Side-chain preferences of a minibinder for bacterial 7,8-dihydroneopterin aldolase

This site on bacterial 7,8-dihydroneopterin aldolase poses a problem of mixed chemistry. Its strands, loops and a short stretch of helix place leucines among carboxylates, amides and an arginine, so a binder has to cover nonpolar surface while compensating the polar groups from which it displaces water. All structures and binding outcomes described here are computed, and none comes from an experiment.

Target sequence: MVGQIERDTDRIYIRDLLVQGIIGVNDDERDTAQDILVNVALEVDARRAGASDEIHDAVDYGAVARELVAYTRGARHLLVEKLATELARLCLGHRGVSRATVRVEKPQALSLARSAGVEITRTRDDFPTAGAEDDRACKPRGD

Starting minibinder, 76 residues: MSKRMKKKMKEIVKLIVEYLEELVEEGIEIDEGRYRKISEKFLNKNEHLLQEPDVRYEAIIVVREAFLEFVEKLKQ

The two are predicted to dock like this:
Amino acid sequence: MVGQIERDTDRIYIRDLLVQGIIGVNDDERDTAQDILVNVALEVDARRAGASDEIHDAVDYGAVARELVAYTRGARHLLVEKLATELARLCLGHRGVSRATVRVEKPQALSLARSAGVEITRTRDDFPTAGAEDDRACKPRGD
Amino acid sequence: MSKRMKKKMKEIVKLIVEYLEELVEEGIEIDEGRYRKISEKFLNKNEHLLQEPDVRYEAIIVVREAFLEFVEKLKQ
Repeated sequence: MVGQIERDTDRIYIRDLLVQGIIGVNDDERDTAQDILVNVALEVDARRAGASDEIHDAVDYGAVARELVAYTRGARHLLVEKLATELARLCLGHRGVSRATVRVEKPQALSLARSAGVEITRTRDDFPTAGAEDDRACKPRGD
Repeated sequence: MSKRMKKKMKEIVKLIVEYLEELVEEGIEIDEGRYRKISEKFLNKNEHLLQEPDVRYEAIIVVREAFLEFVEKLKQ
């Protein structure tokens, strides 16, 4: 089936995960946790699970949510873009997730706005593994 | 919003206003630039009331509204 175009996919949502963690470049953000709002949409093929009613045919969104929370609590990134990228990587580590859309917001960043943040969409092709390269270091010149 | 949530938010609004009044009494200048620090300190101080995520998220919203109203009153 060469050249198949991408279809609209089924999505699993994890909405409004509110996690306290360290994020931001300002000095007062480096030592004080702030609220971080995480939203993800996981593009999946839900047809098998929908037909079988078997839990092992579905993406375990509970496990995804626990990983997102744990990572966000422990991360100390400067940029919301970096945090969002790492959360997308975690989502894509789950079998069956073909694309992840991640939104990271700081609801207290601006008094006159509901939030400030970033939304990204990634696939596994956006995260080539370090092991894809031969990890034997480049030989010295003249070898 | 549920009756339980409305009651919790009324308590949260009362507490943030009291907190802001305390800061003014201590001589701390309150303006839009201090919103994030004041909001996070208030929420952390009152974490025992905010253990449910939906309650904490709603509290963020009402605290912002109360803060902005308080700052506007100071300009008058």

The binder meets the target through its second and third helices. Each design below adds one mutation to the running best and is compared with it.

R56T, in helix 3, ranks far worse than the start. Binder R56 lies against target L18, Q20 and D35 and forms a salt bridge with the aspartate, whereas the threonine design has no reliably modelled pose. A short, neutral side chain presumably can neither span these strand residues nor balance the charge.

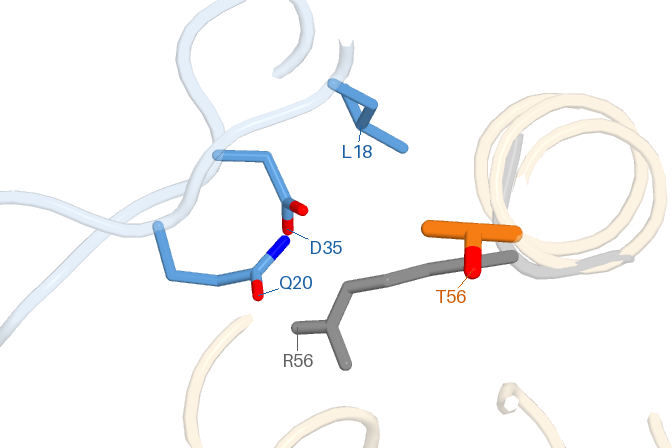
R56T is laid onto the earlier pose near target L18, Q20 and D35, with the old side chain gray, the new one orange and target residues blue. Throughout, dashed lines are the polar contacts of just the one model drawn; the discussion ignores those that don't recur across predictions.

K37Y, in helix 2, is predicted to diminish binding. The binder's lysine rests on target D28 and pairs with its charge; with tyrosine, the binder's placement becomes uncertain. Losing a cation beside this acidic helix is a plausible cause.

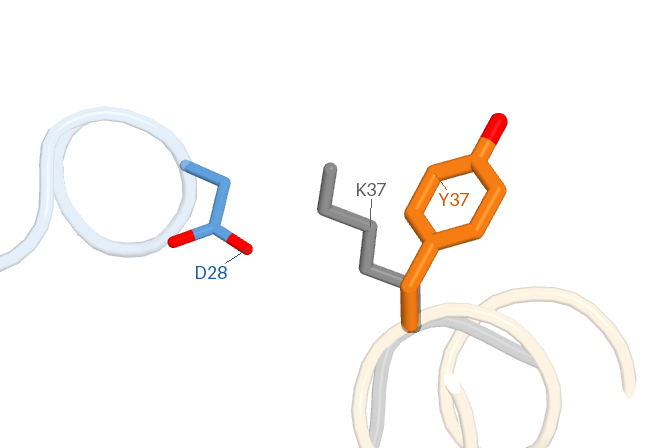
K37Y is overlaid on the earlier pose beside target D28.

The helix 3 mutation R64L ranks far worse. Binder R64 contacts target S111 and R114, and although leucine removes the close approach of like charges, no dependable complex emerges. Arginine's reach and polarity may matter more at this loop than the repulsion does.

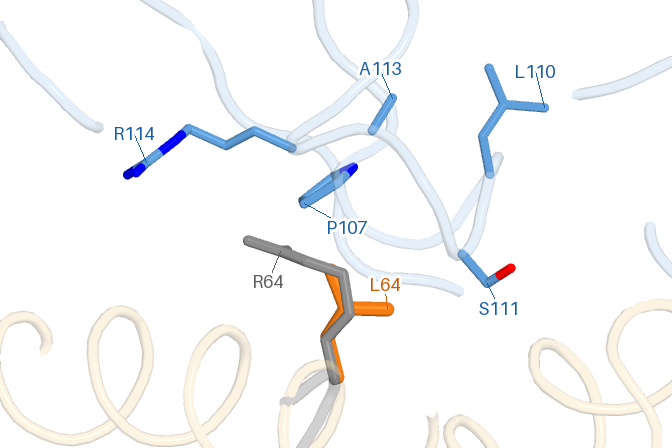
R64L is superposed on the earlier pose with target P107, L110, S111, A113 and R114.

I61E, also in helix 3, is predicted to boost binding and becomes the running best. Isoleucine only grazes target R114, while glutamate forms a salt bridge with it, and binder R64 gains a hydrogen bond to the backbone of target S111. An acid probably suits this spot because it offsets the neighbouring arginines.

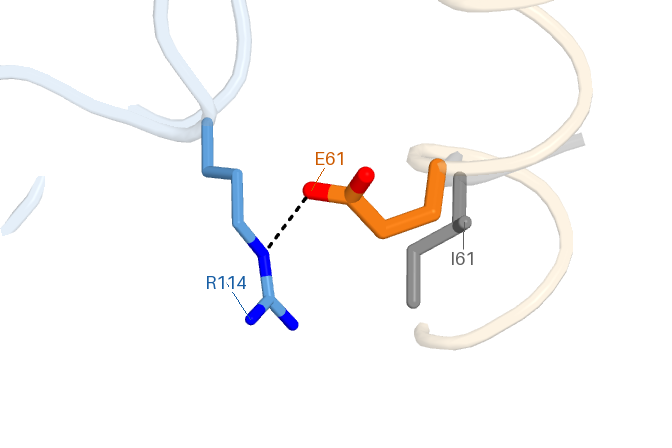
I61E is shown with target R114.

With I60M in helix 3, the design ranks worse. Both side chains sit against target L18, D35 and P107. Elsewhere, binder N44 gains a hydrogen bond to target Q20, but binder R36 loses contact with target E29 and binder R64 loses its backbone hydrogen bond. The stiffer, branched isoleucine may seat the helices better.

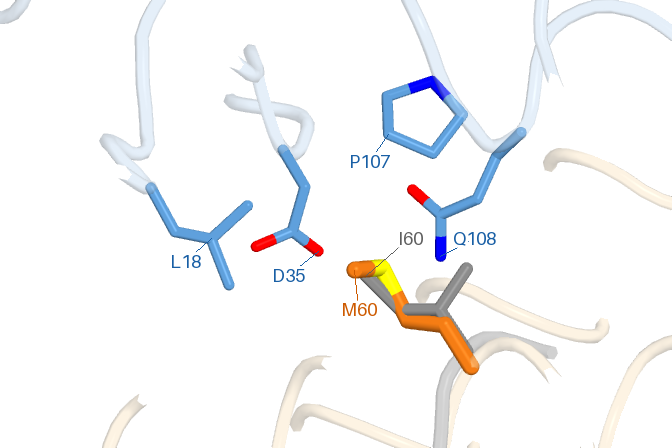
I60M appears among target L18, D35, P107 and Q108.

P53Y, in helix 3, ranks better and is carried forward with I61E. Where proline scarcely reaches target L18, tyrosine packs against it and hydrogen bonds to the backbone of target D16. Binder N44 and Y57 gain hydrogen bonds to the target's A33 backbone and D16, respectively. These gains apparently outweigh the loss of binder S39's hydrogen bond to target Q108 and of packing against target L37 and P107.

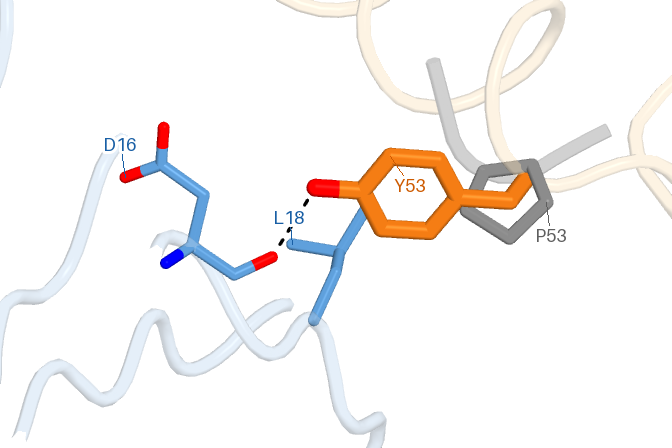
P53Y is shown beside target D16 and L18.

Y57R leaves predicted binding about the same and is not kept. Either helix 3 residue lies on target D16 and L18, with arginine replacing tyrosine's hydrogen bond to D16 by a salt bridge. Binder R64 loses its backbone hydrogen bond, which may cancel any benefit from the new charge pair.

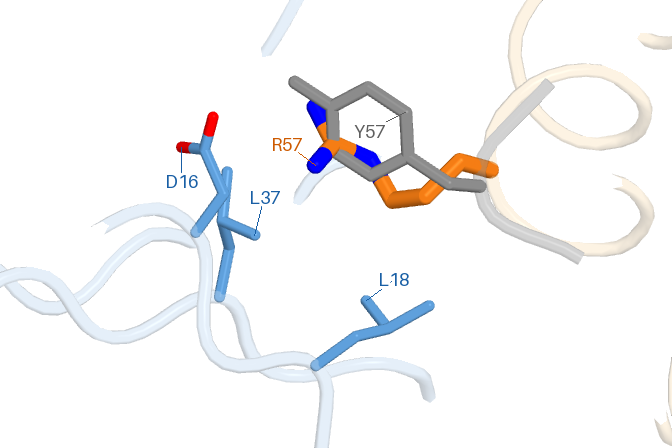
Y57R is drawn with target D16, L18 and L37.

R56W is predicted to diminish binding sharply. It removes the arginine that touches target L18 and Q20 and pairs with target D35, and the resulting complex cannot be modelled with confidence. Since small threonine and bulky tryptophan both fare badly, the position probably needs a positive charge on a long, flexible chain.

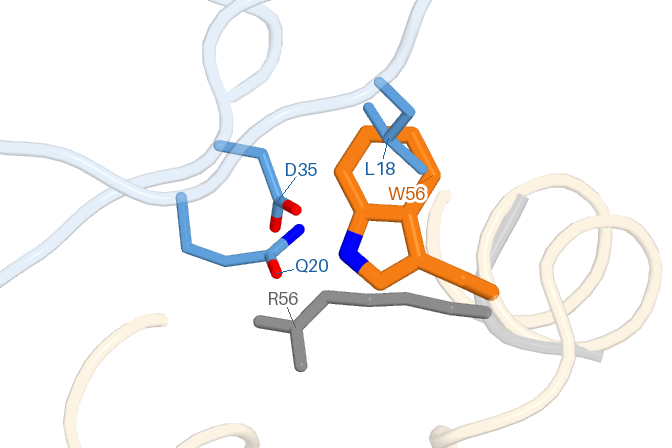
R56W is laid onto the earlier pose by target L18, Q20 and D35.

In helix 2, L43H ranks far worse. The leucine only brushes target D35 and Q108, yet histidine leaves the binder without a trustworthy pose. Such marginal contacts do not explain so large an effect.

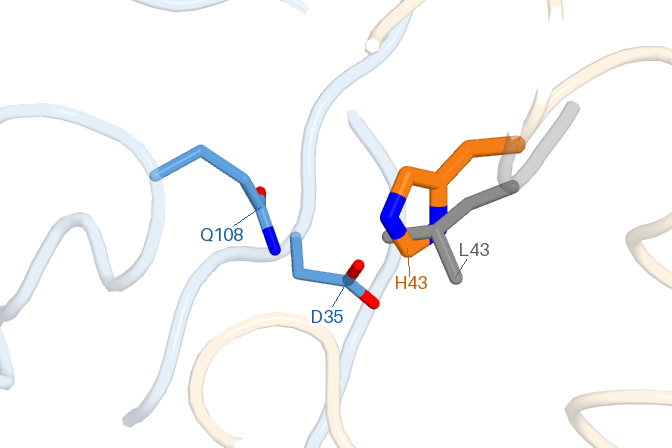
L43H is overlaid on the earlier pose near target D35 and Q108.

N44I, on the same helix, ranks worse. Asparagine hydrogen bonds to the backbone of target A33, which an isoleucine side chain cannot do, and the replacement merely skims target T32 and A33. The salt bridge from binder E61 to target R114, which comes and goes between models, reappears but evidently does not compensate.

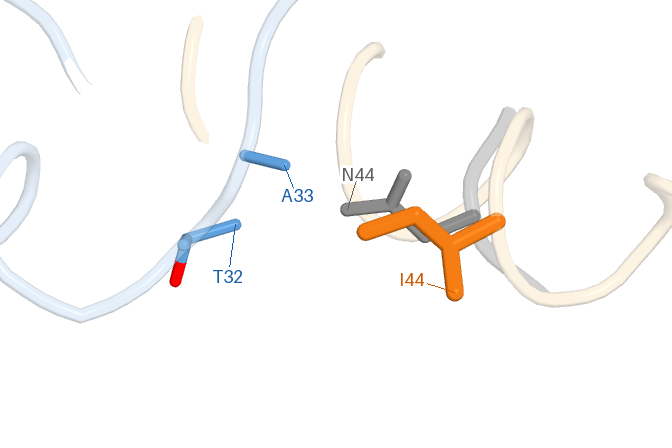
N44I is shown next to target T32 and A33.

E40N, in helix 2, is predicted to boost binding greatly and joins I61E and P53Y in the running best. Both residues contact target Q34 and Q108. Binder R36 exchanges contact with target Q108 for target N26, and binder I60 regains target P107. In the starting model E40 lies near the like charge of target D35, so relief of repulsion is a reasonable inference, although the shorter side chain may also fit better.

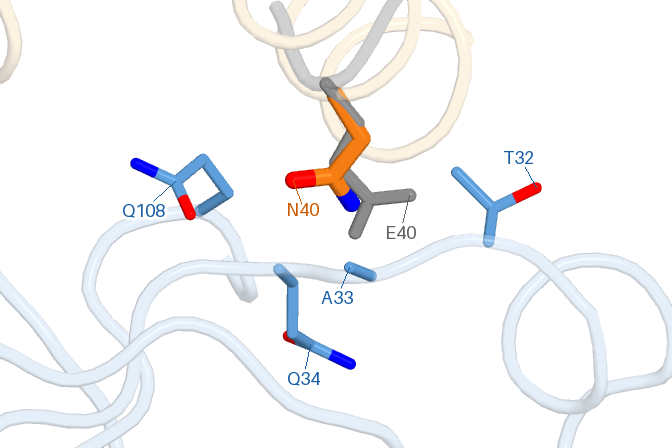
E40N appears with target T32, A33, Q34 and Q108.

The Y53A design ranks far worse. Alanine hardly reaches target L18 and lacks tyrosine's hydrogen bond to the target D16 backbone. Binder Y57 also loses its hydrogen bond to D16, and binder F67 leaves target S111; new contacts with target L37, A113 and R114 do not make up the difference. Together with the proline comparison, this suggests that position 53 needs reach and a polar tip.

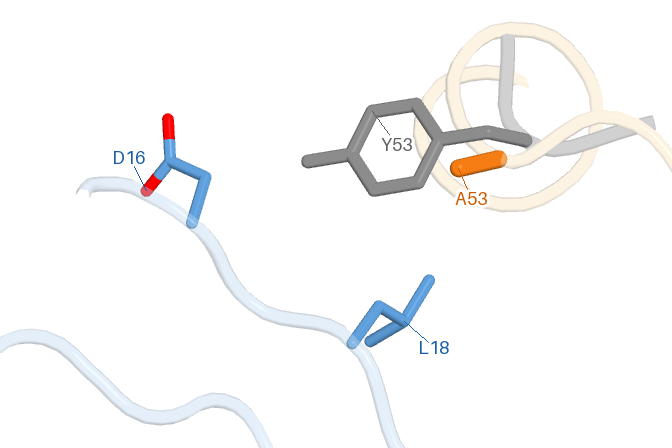
Y53A is drawn beside target D16 and L18.

L43K is predicted to diminish binding severely. In the running best, binder L43 now packs against target Q108, while the lysine design has no well-defined placement. A charge may be costly in this part of the interface.

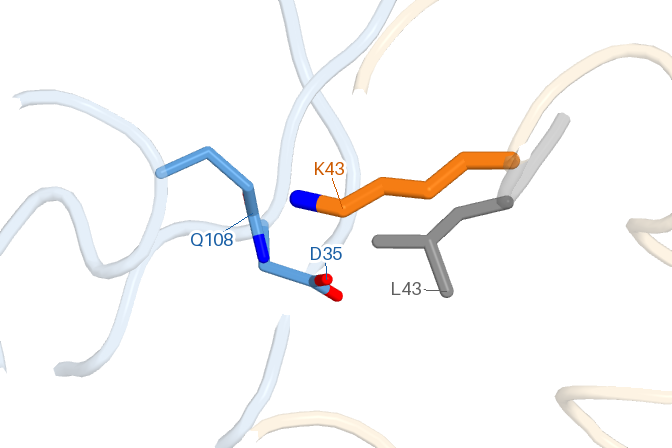
L43K is superposed on the earlier pose with target D35 and Q108.

L43H, this time in the presence of E40N, again ranks far worse. Leucine's contact with target Q108 gives way to an uncertain pose, so histidine appears poorly tolerated whether binder position 40 is acidic or neutral.

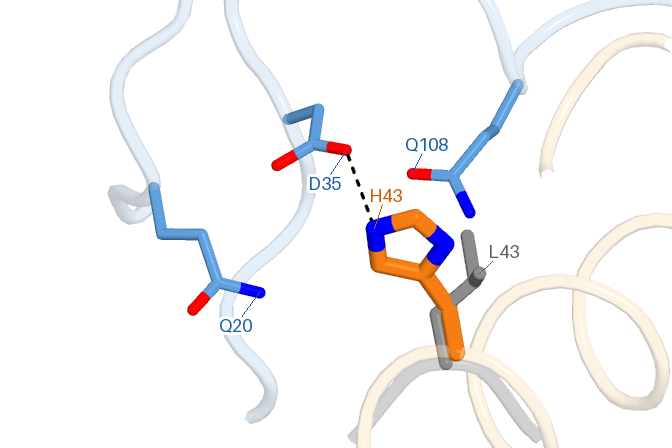
L43H is shown with target Q20, D35 and Q108.

Late in helix 3, L68A is predicted to diminish binding. Leucine covers target S111 and L112, whereas alanine makes no consistent contact. Binder E32 moves against target L112, and binder E61 and R64 engage target R114, but R64 loses its backbone hydrogen bond. The loop seems to favor a larger nonpolar partner.

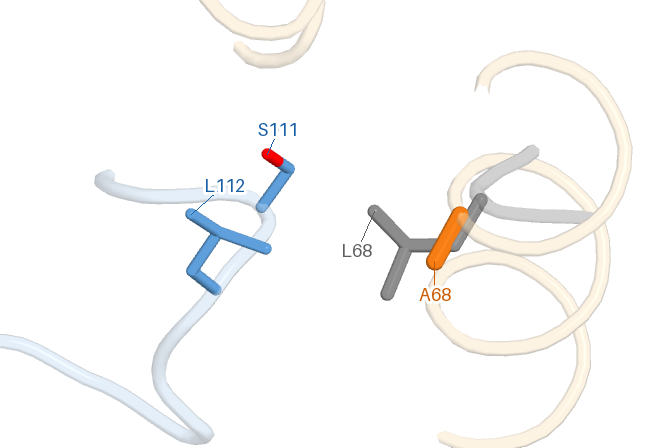
L68A appears beside target S111 and L112.

E32K, in helix 2, ranks far worse. Glutamate lightly touches target S111, and lysine is similarly peripheral to target S111 and L112. Farther away, binder R56 loses its packing against target D35. The local contacts do not account for the size of this drop.

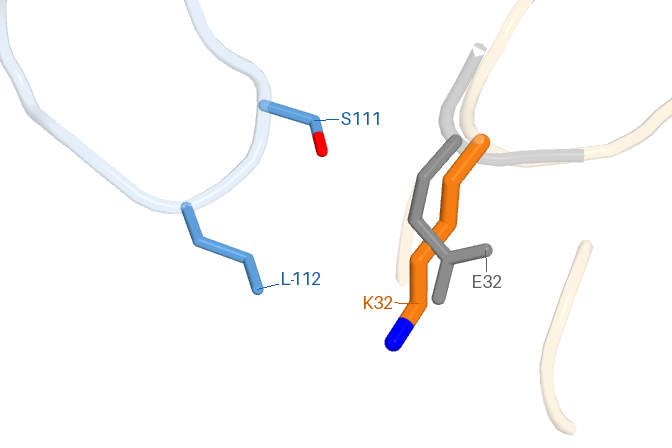
E32K is drawn near target S111 and L112.

L43Q is predicted to diminish binding greatly. Glutamine makes only glancing contact with target D35 and Q108 in place of leucine's packing on Q108, while binder N40 and F67 lose contact with target Q108 and S111, respectively. Histidine, lysine and glutamine are all more polar than leucine, suggesting that a nonpolar residue here helps to position helix 2.

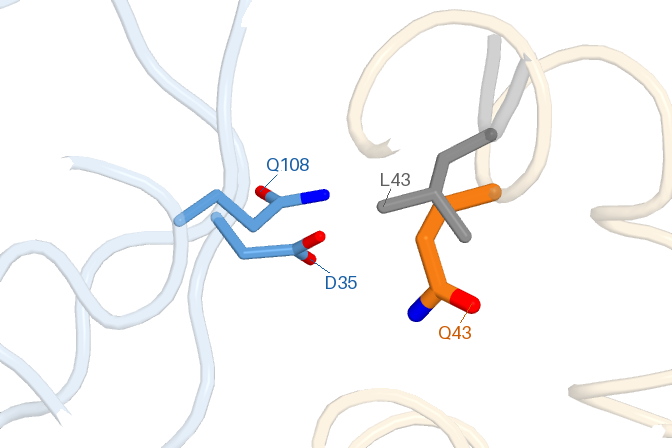
L43Q is shown beside target D35 and Q108.

The overall best design combines I61E, P53Y and E40N. It ranks far better than the start, and its interface is predicted with confidence.

Final sequence: MSKRMKKKMKEIVKLIVEYLEELVEEGIEIDEGRYRKISNKFLNKNEHLLQEYDVRYEAIEVVREAFLEFVEKLKQ

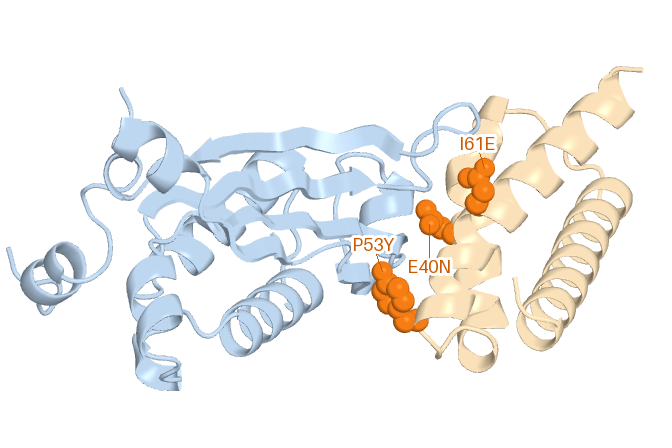
The final complex has the target in pale blue and the binder in pale orange, with side chains that differ from the start as orange spheres.

Along binder helix 3, the predictions favor arginine at 56 to pair with target D35, and a cover for target L18 made of isoleucine at 60 and tyrosines at 53 and 57. The tyrosines also hydrogen bond to target D16, although arginine serves about equally at 57. Facing the target loop from S111 to R114, the binder does best with a long hydrogen-bond donor in R64, nonpolar bulk in L68 and an acid at 61, even though that acid's salt bridge is not a steady feature of the final model.

Along binder helix 2, the predictions favor a neutral amide at 40 and leucine at 43 against target Q108, asparagine at 44 for the target A33 backbone, and lysine at 37 beside target D28. Binder Y35 and R36, like F67 on helix 3, also form part of the interface, but no mutation tests them. The changes to avoid, as modelled, are an acid at 40, polar residues at 43, lysine at 32, methionine at 60, small residues at 53 or 68, a nonpolar residue at 44, and removal of the basic side chains at 37, 56 or 64.